Minibinder variants against the repressor AcrR

The target was the DNA-binding transcriptional repressor AcrR from Bacteroidales.

Target sequence: MRMLKDDKYQAILQAARREFSGRGFKDASMRGIARRAGVGLSNIYNYFRNKDELYRAVVIPAQEELFDFIARQHTEDKVALNRLSPFGHDETVIDRYIDLIDRYRTELKLLLCHSEGSSAAGFRDAFADYLTRVSRNYMEIEKKHYPGANDISPFFLHVLCSWTVSVLGEIVTHDLSRKEVREFFGEYFRFEFAGWRCLTGT

Starting binder sequence: SIKKLVKKLLEVVKNSPNMTEEEYREALRKTLLEGLREMGQEDPEEKVEEGLKESKETGNVKVPVKLGPDEPPVMLEVQRKHR

A model of the two together, with the target as the first chain:
Amino acid sequence: MRMLKDDKYQAILQAARREFSGRGFKDASMRGIARRAGVGLSNIYNYFRNKDELYRAVVIPAQEELFDFIARQHTEDKVALNRLSPFGHDETVIDRYIDLIDRYRTELKLLLCHSEGSSAAGFRDAFADYLTRVSRNYMEIEKKHYPGANDISPFFLHVLCSWTVSVLGEIVTHDLSRKEVREFFGEYFRFEFAGWRCLTGT
Amino acid sequence: SIKKLVKKLLEVVKNSPNMTEEEYREALRKTLLEGLREMGQEDPEEKVEEGLKESKETGNVKVPVKLGPDEPPVMLEVQRKHR
Repeated sequence: MRMLKDDKYQAILQAARREFSGRGFKDASMRGIARRAGVGLSNIYNYFRNKDELYRAVVIPAQEELFDFIARQHTEDKVALNRLSPFGHDETVIDRYIDLIDRYRTELKLLLCHSEGSSAAGFRDAFADYLTRVSRNYMEIEKKHYPGANDISPFFLHVLCSWTVSVLGEIVTHDLSRKEVREFFGEYFRFEFAGWRCLTGT
Repeated sequence: SIKKLVKKLLEVVKNSPNMTEEEYREALRKTLLEGLREMGQEDPEEKVEEGLKESKETGNVKVPVKLGPDEPPVMLEVQRKHR
């Protein structure tokens, strides 16, 4: 009988998180995780069939929270609100991004930088594809408010979304203060929104 | 809805170069109060008055708005044009 969400399960996740953080997916070992957790190797295999299943249990919650947060910034209500803003976002959204990044920095760094060999190795591409789909939906909503709006070409939109993935990668791998990250996002969103308005004619 | 309020606020901003500061601030007050009340926002009078008071220092009127019951408020920010 498998026991999920108990104290031993959580200890294994915490130890796995540390082992993966220090070595990446490829070089981490189930034996090393067992040692960190203070459990037998067989006990880990009672919860997780293999290293990849354990890795996904560590990192997937961060991916889910990130994608959910991004989706909530691209609703019809948010598009309407952004029409008033000189910078294309409400003032509080930057702080919410920073809070999310701080909460999941380790997991996001794993997903973006240390997933080689795992089922999550394609995360950067999957994230860029996700952002592209969300951004296309945003453009369709904008056309309701700006009937003459231009589309951004598919390849350019792909490059913009890939750049966004790279930006997050830089944020999670550099030791920036909260103030420095806030300052960066202020410039980043201002730059990207101005470019977006220029290209779409909104 | 927020779409309706935004549309009305954009109209106030569009006309703002032709208004005195007092006319602009009163148009914003009226528009924001009506919109927040229609949206069932908590303490609409307090939110609007605080936003107008703080705008004397910052230049922009900022009012918190809840878009859903389990979501944190977003800041609705209104900037005057050409004055």

All structures were computed models, and the binding outcomes were predicted from them rather than measured.

The first design changed binder leucine 10 to phenylalanine in helix 1, where the leucine had rested against target Arg83 and Leu84. It was predicted to bind more weakly than the start, which remained the best design so far. The variant could not be placed reliably on the target; the rigid ring may have been too bulky for the site.

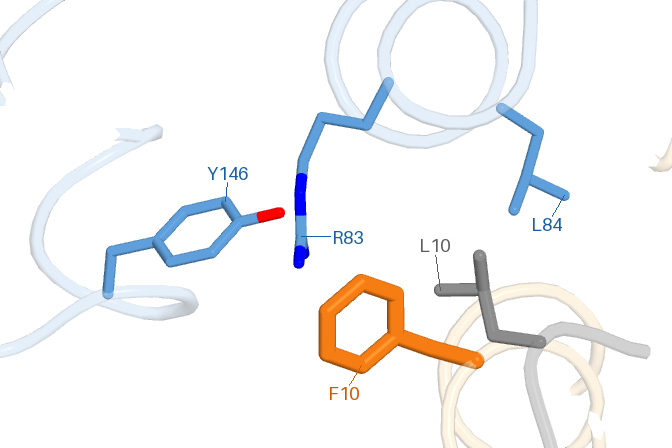
Leucine 10 to phenylalanine, with the old side chain gray, the new one orange, and target Arg83, Leu84 and Tyr146 blue. Only one of the repeated predictions is pictured each time, with dashes for its possible hydrogen bonds; the discussion ignores those that don't recur across predictions.

Also in helix 1, binder lysine 3 was changed to valine. The lysine had lain against target Glu76 and formed a salt bridge with it. The modelled interaction got stronger, and the edit was carried forward. Val3 touched target Glu76 and His145, binder Lys7 gained contact and a hydrogen bond with that histidine, and binder Leu10 reached target Tyr146. Better seating of the helix probably outweighed the lost salt bridge.

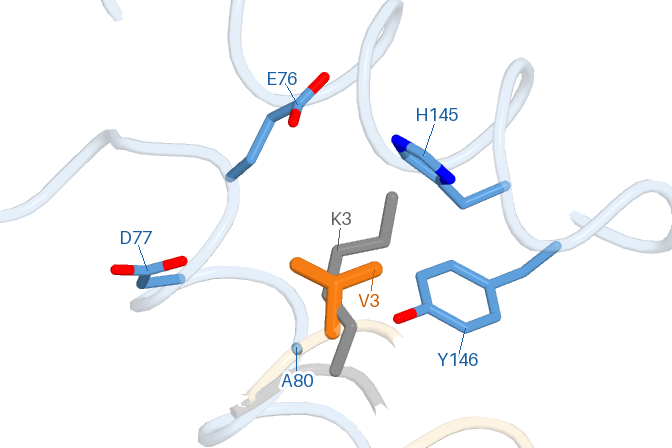
Lysine 3 to valine, near target Glu76, Ala80, His145 and Tyr146.

The next design changed binder asparagine 60 to leucine in a loop and glutamate 77 to threonine in strand 2. Asn60 had no consistent partner, and Glu77 only grazed target Leu84 and Ser85. Together the edits were predicted to boost binding, and both were kept. Leu60 met target Phe87, Thr77 met target Pro86, and binder Pro73 gained a backbone hydrogen bond to target Arg96. Less polar side chains plausibly suited this hydrophobic target loop, though neither edit was tested alone.

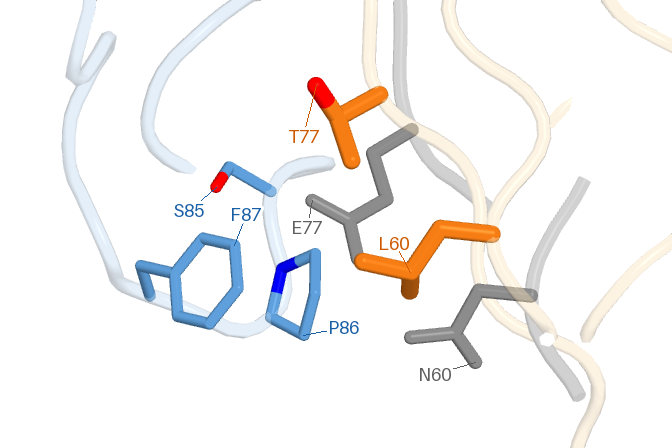
Asparagine 60 to leucine and glutamate 77 to threonine, beside target Ser85, Pro86 and Phe87.

Binder leucine 9 to valine, in helix 1, was paired with methionine 75 to alanine, in strand 2. Leu9 had touched target Leu84, while Met75 touched target Thr92 and made a backbone hydrogen bond to target Asp90. Predicted binding was about level with the best design so far, and neither edit was kept. Val9 still reached Leu84, and Ala75 retained the hydrogen bond but lost Thr92. Gains elsewhere, including a salt bridge from binder Lys62 to target Glu91, may have compensated.

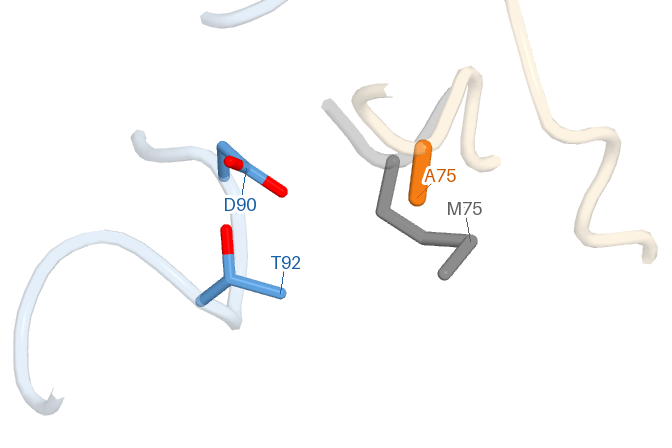
Methionine 75 to alanine, with target Asp90 and Thr92.

Two binder loop edits followed, glutamate 71 to tyrosine and glutamine 79 to phenylalanine. Glu71 had brushed target Arg72, and Gln79 had leaned on target Pro86. The design was predicted to bind far more weakly and was dropped. Each ring contacted its predecessor's partner, but binder Leu67 lost target Lys78 and binder Thr77 lost Pro86. Accommodating one or both rings may have displaced these neighbors.

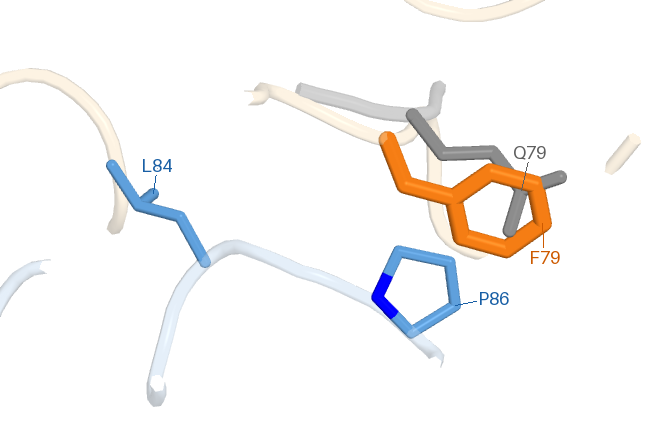
Glutamine 79 to phenylalanine, with target Leu84 and Pro86.

Another design changed binder proline 73 to serine in a loop and leucine 76 to glutamate in strand 2. Pro73 had made the backbone hydrogen bond to target Arg96, and Leu76 had nestled against target Leu81 and Leu84. The modelled interaction got much weaker, and the edits were discarded. No dependable bound arrangement emerged. Burying a charge against the leucines was a likely cost, although losing the proline's rigidity could have contributed.

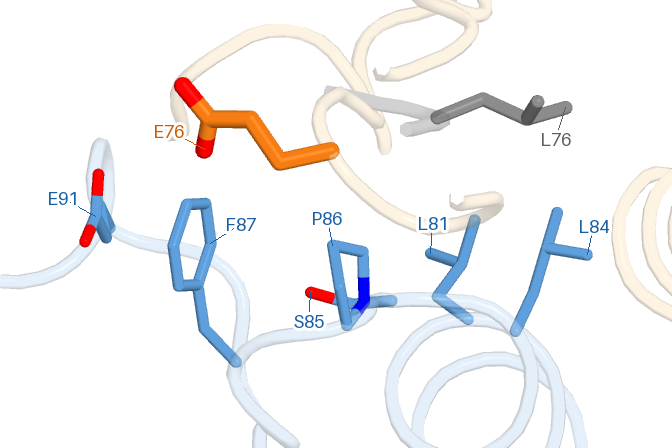
Leucine 76 to glutamate, laid onto the earlier design's pose, near target Leu81, Leu84 and Phe87.

Binder valine 74 to tyrosine, in strand 2, came with glutamine 79 to valine. The old residues had touched target Leu81 and Pro86, respectively. This pair was predicted to diminish binding greatly and was not kept. Both contacts survived, and Tyr74 added target Lys78, but binder Leu10, Leu60 and Thr77 lost target Tyr146, Phe87 and Pro86, respectively. Such scattered losses suggested that the whole binder had shifted, perhaps to make room for the tyrosine.

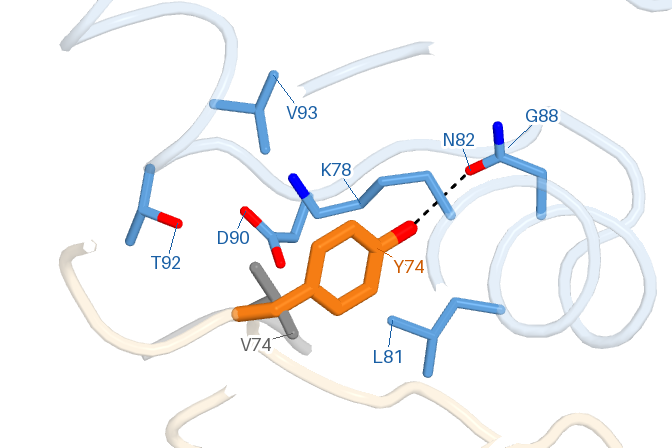
Valine 74 to tyrosine, among target Lys78, Leu81, Asp90 and Thr92.

In helix 1, binder isoleucine 2 was changed to lysine and lysine 7 to glutamine. Ile2 had sat against target Asp77 and Leu81, and Lys7 had touched and hydrogen-bonded to target His145. The result was predicted to bind far more weakly and was set aside. Its position on the target was too uncertain to read contacts from. A charge beside Leu81, a disturbed bond to His145, or both could have been responsible.

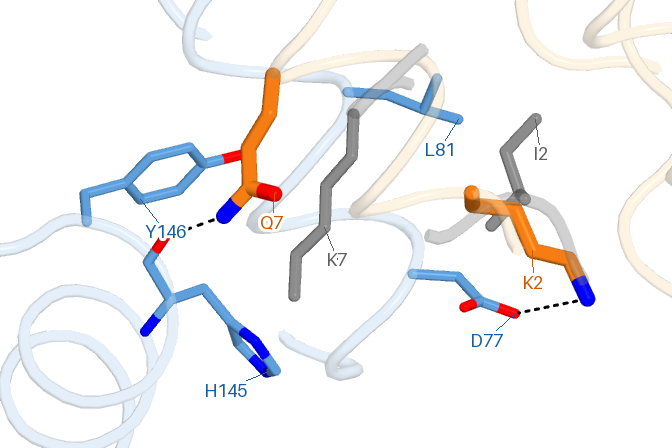
Isoleucine 2 to lysine and lysine 7 to glutamine, with target Asp77, Leu81, His145 and Tyr146.

In strand 2, binder valine 74 to serine was combined with methionine 75 to tyrosine. Val74 had contacted target Leu81, and Met75 had contacted target Thr92 and, through a backbone hydrogen bond, Asp90. The combination was predicted to bind more tightly and became the best design so far. Ser74 only skimmed target Lys78, Leu81 and Asp90, while Tyr75 lay against Thr92 without the hydrogen bond. These contacts did not explain the gain.

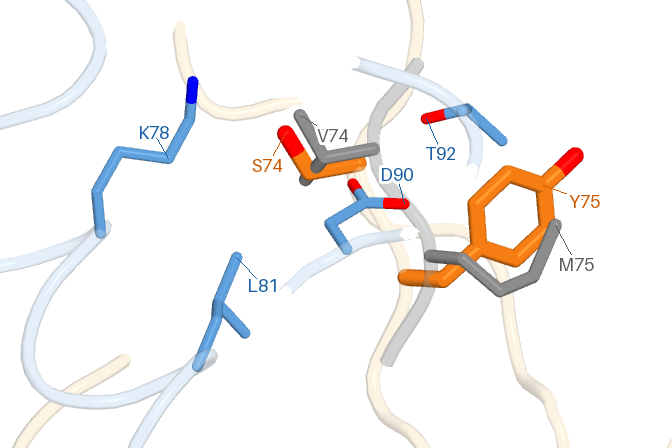
Valine 74 to serine and methionine 75 to tyrosine, with target Lys78, Leu81, Asp90 and Thr92.

The following design changed binder valine 3 to phenylalanine and threonine 77 to phenylalanine. Val3 had touched target Glu76 and His145, and Thr77 target Ser85 and Pro86. The modelled interaction got weaker, so neither edit was retained. Phe3 added target Val79 and Ala80, and Phe77 traded Pro86 for target Asp90, but binder Lys7 lost its hold on His145. The larger residue at position 3 may have crowded out that interaction.

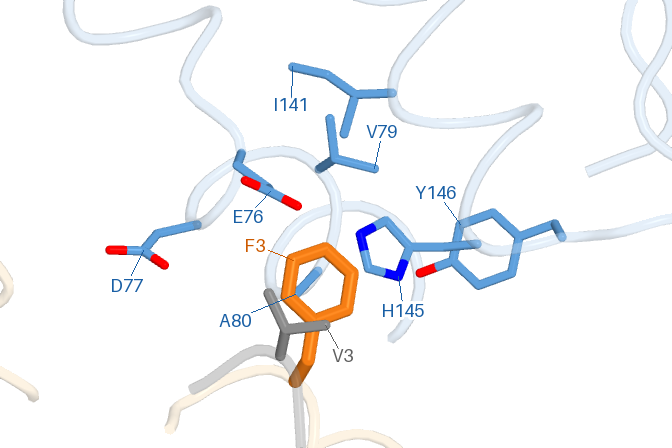
Valine 3 to phenylalanine, near target Glu76, Val79, Ala80 and His145.

Binder threonine 77, next to target Ser85 and Pro86, was then changed to methionine alone. Predicted binding hardly moved, and threonine stayed. Met77 touched target Ser85, Phe87 and Asp90, while binder Leu60 picked up Pro86, apparently an even exchange.

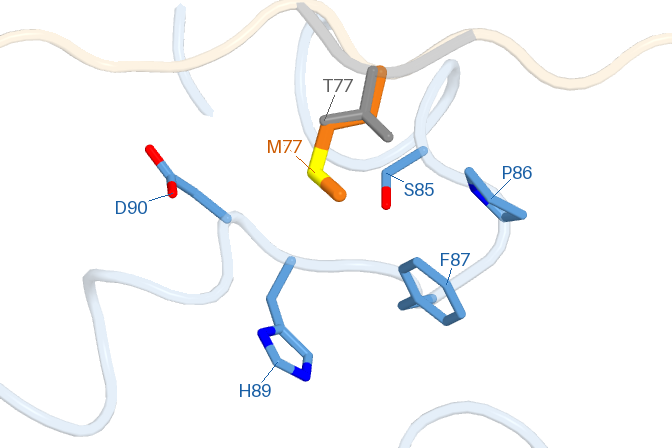
Threonine 77 to methionine, beside target Ser85, Pro86, Phe87 and Asp90.

Binder tyrosine 75 to leucine and glutamine 79 to arginine altered the residues facing target Thr92 and Pro86, respectively. The modelled interaction was about as strong as before, and the edits were not adopted. Both contacts persisted, and Leu75 made the backbone hydrogen bond to target Asp90. The new side chains seemed to offer comparable packing.

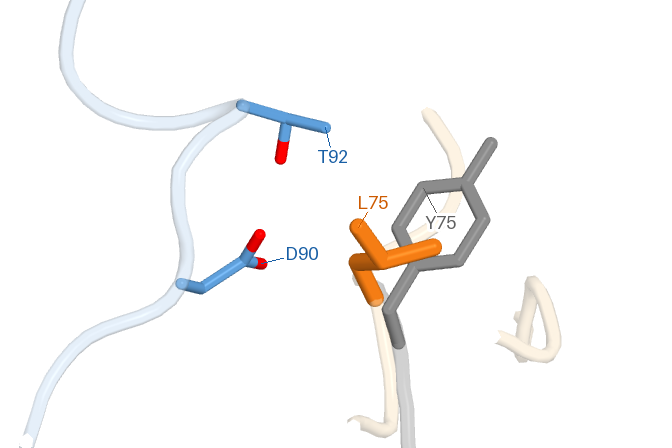
Tyrosine 75 to leucine, with target Asp90 and Thr92.

Next came binder isoleucine 2 to threonine and, in strand 1, valine 65 to phenylalanine. Ile2 had contacted target Asp77 and Leu81, and Val65 had scarcely reached that leucine. Binding was predicted to be similar, leaving the best design so far in place. Thr2 kept both partners, and Phe65 settled against Leu81. Either both edits were tolerated or their effects cancelled.

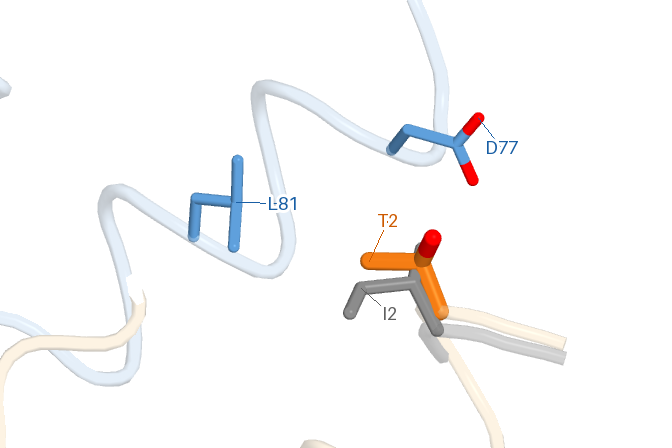
Isoleucine 2 to threonine, with target Asp77 and Leu81.

Binder leucine 9 to phenylalanine and valine 78 to leucine, in helix 1 and strand 2, enlarged side chains that both touched target Leu84. They were predicted to diminish binding sharply and were dropped. The new residues still met Leu84, but binder Leu76 no longer did. The space around this target leucine was probably already full, so added bulk displaced an existing partner.

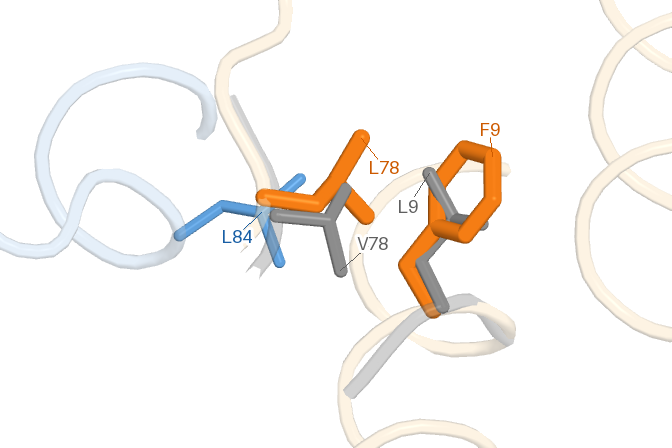
Leucine 9 to phenylalanine and valine 78 to leucine, around target Leu84.

On its own, binder glutamine 79 to methionine changed a residue lying against target Pro86. The modelled interaction was essentially unchanged, and glutamine was retained. Met79 made the same contact, suggesting that a flexible chain sufficed there without the amide.

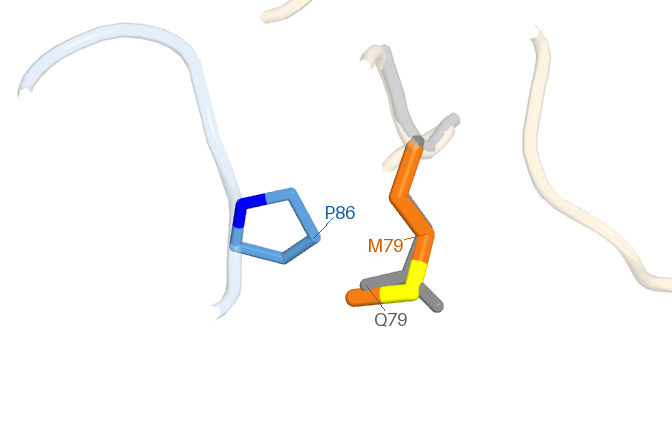
Glutamine 79 to methionine, beside target Pro86.

Binder serine 74, in marginal contact with target Lys78, Leu81 and Asp90, was changed to asparagine. The design was predicted to bind about as tightly, and serine stayed. Asn74 made fuller contact with Lys78 and Leu81, which apparently added little.

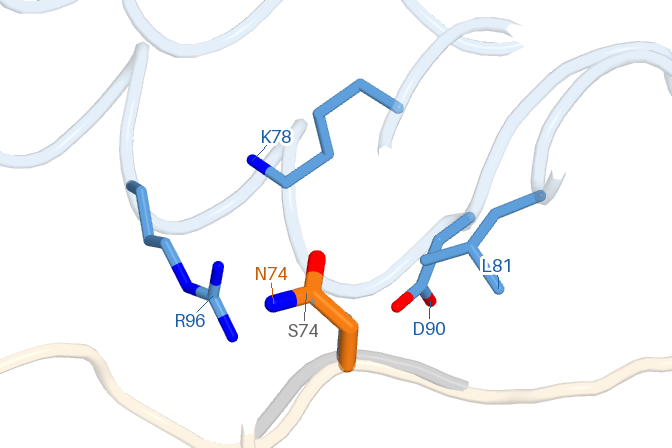
Serine 74 to asparagine, with target Lys78, Leu81, Asp90 and Arg96.

Binder tyrosine 75 to lysine replaced the ring resting on target Thr92. Predicted binding held steady, and the edit was not carried forward. Lys75 lost Thr92 but made the backbone hydrogen bond to target Asp90. The ring thus seemed dispensable, hinting that position 74 mattered in the earlier paired gain.

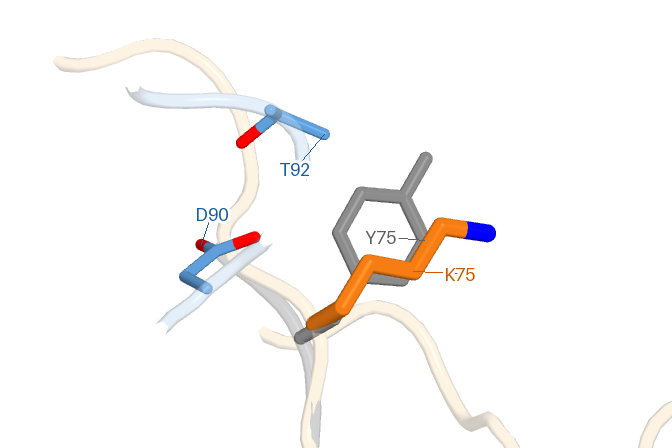
Tyrosine 75 to lysine, with target Asp90 and Thr92.

Binder lysine 7 to aspartate was paired with glutamate 71 to valine. Lys7 had hydrogen-bonded to target His145, and Glu71 had lightly touched target Arg72. The modelled interaction got weaker, and both edits were discarded. Asp7 formed a salt bridge with target Arg83 instead, and Val71 remained peripheral. Binder Ser74 gained a hydrogen bond to target Lys78, but binder Leu67 lost that lysine and binder Val3 lost His145. The new polar pairs probably did not repay the loss around the histidine.

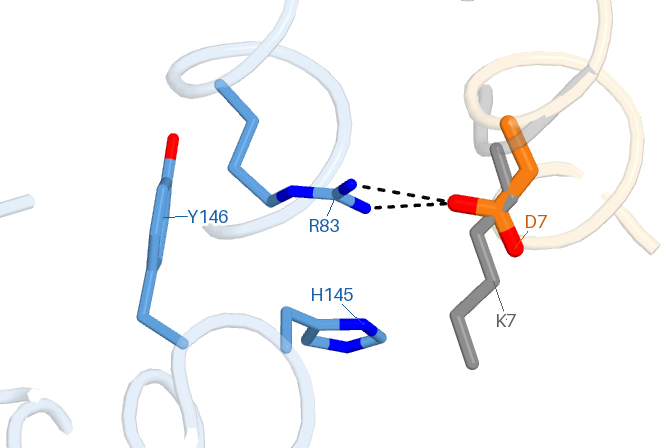
Lysine 7 to aspartate, with target Arg83, His145 and Tyr146.

The best design overall carried lysine 3 to valine, asparagine 60 to leucine, valine 74 to serine, methionine 75 to tyrosine and glutamate 77 to threonine. It was predicted to bind far more tightly than the start, with a confidently modelled interface.

Final binder sequence: SIVKLVKKLLEVVKNSPNMTEEEYREALRKTLLEGLREMGQEDPEEKVEEGLKESKETGLVKVPVKLGPDEPPSYLTVQRKHR

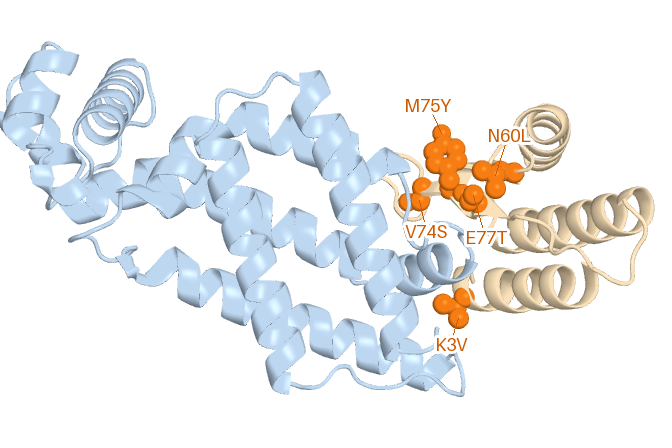
The final complex, with the target pale blue, the binder pale orange and side chains that differ from the start as orange spheres.

Overall, the predictions favored aliphatic side chains around target Leu81 and Leu84, supplied by binder Ile2, Val6, Leu9, Leu10, Leu76 and Val78. On one flank they favored compact Val3 and hydrogen-bonding Lys7 against target His145; on the other, hydrophobic Leu60 and an uncharged threonine or methionine at 77 against the target's Ser85 to Phe87 loop. Small polar residues suited binder position 74, position 75 tolerated varied chemistry, and 79 accepted long, flexible chains.

The predictions disfavored designs with charges at binder positions 2 or 76, extra bulk around target Leu84, aromatic rings at binder positions 3, 74, 77 or 79, or lost contact with target His145. Most of these cautions came from paired edits, so they applied more firmly to the combinations than to any single residue.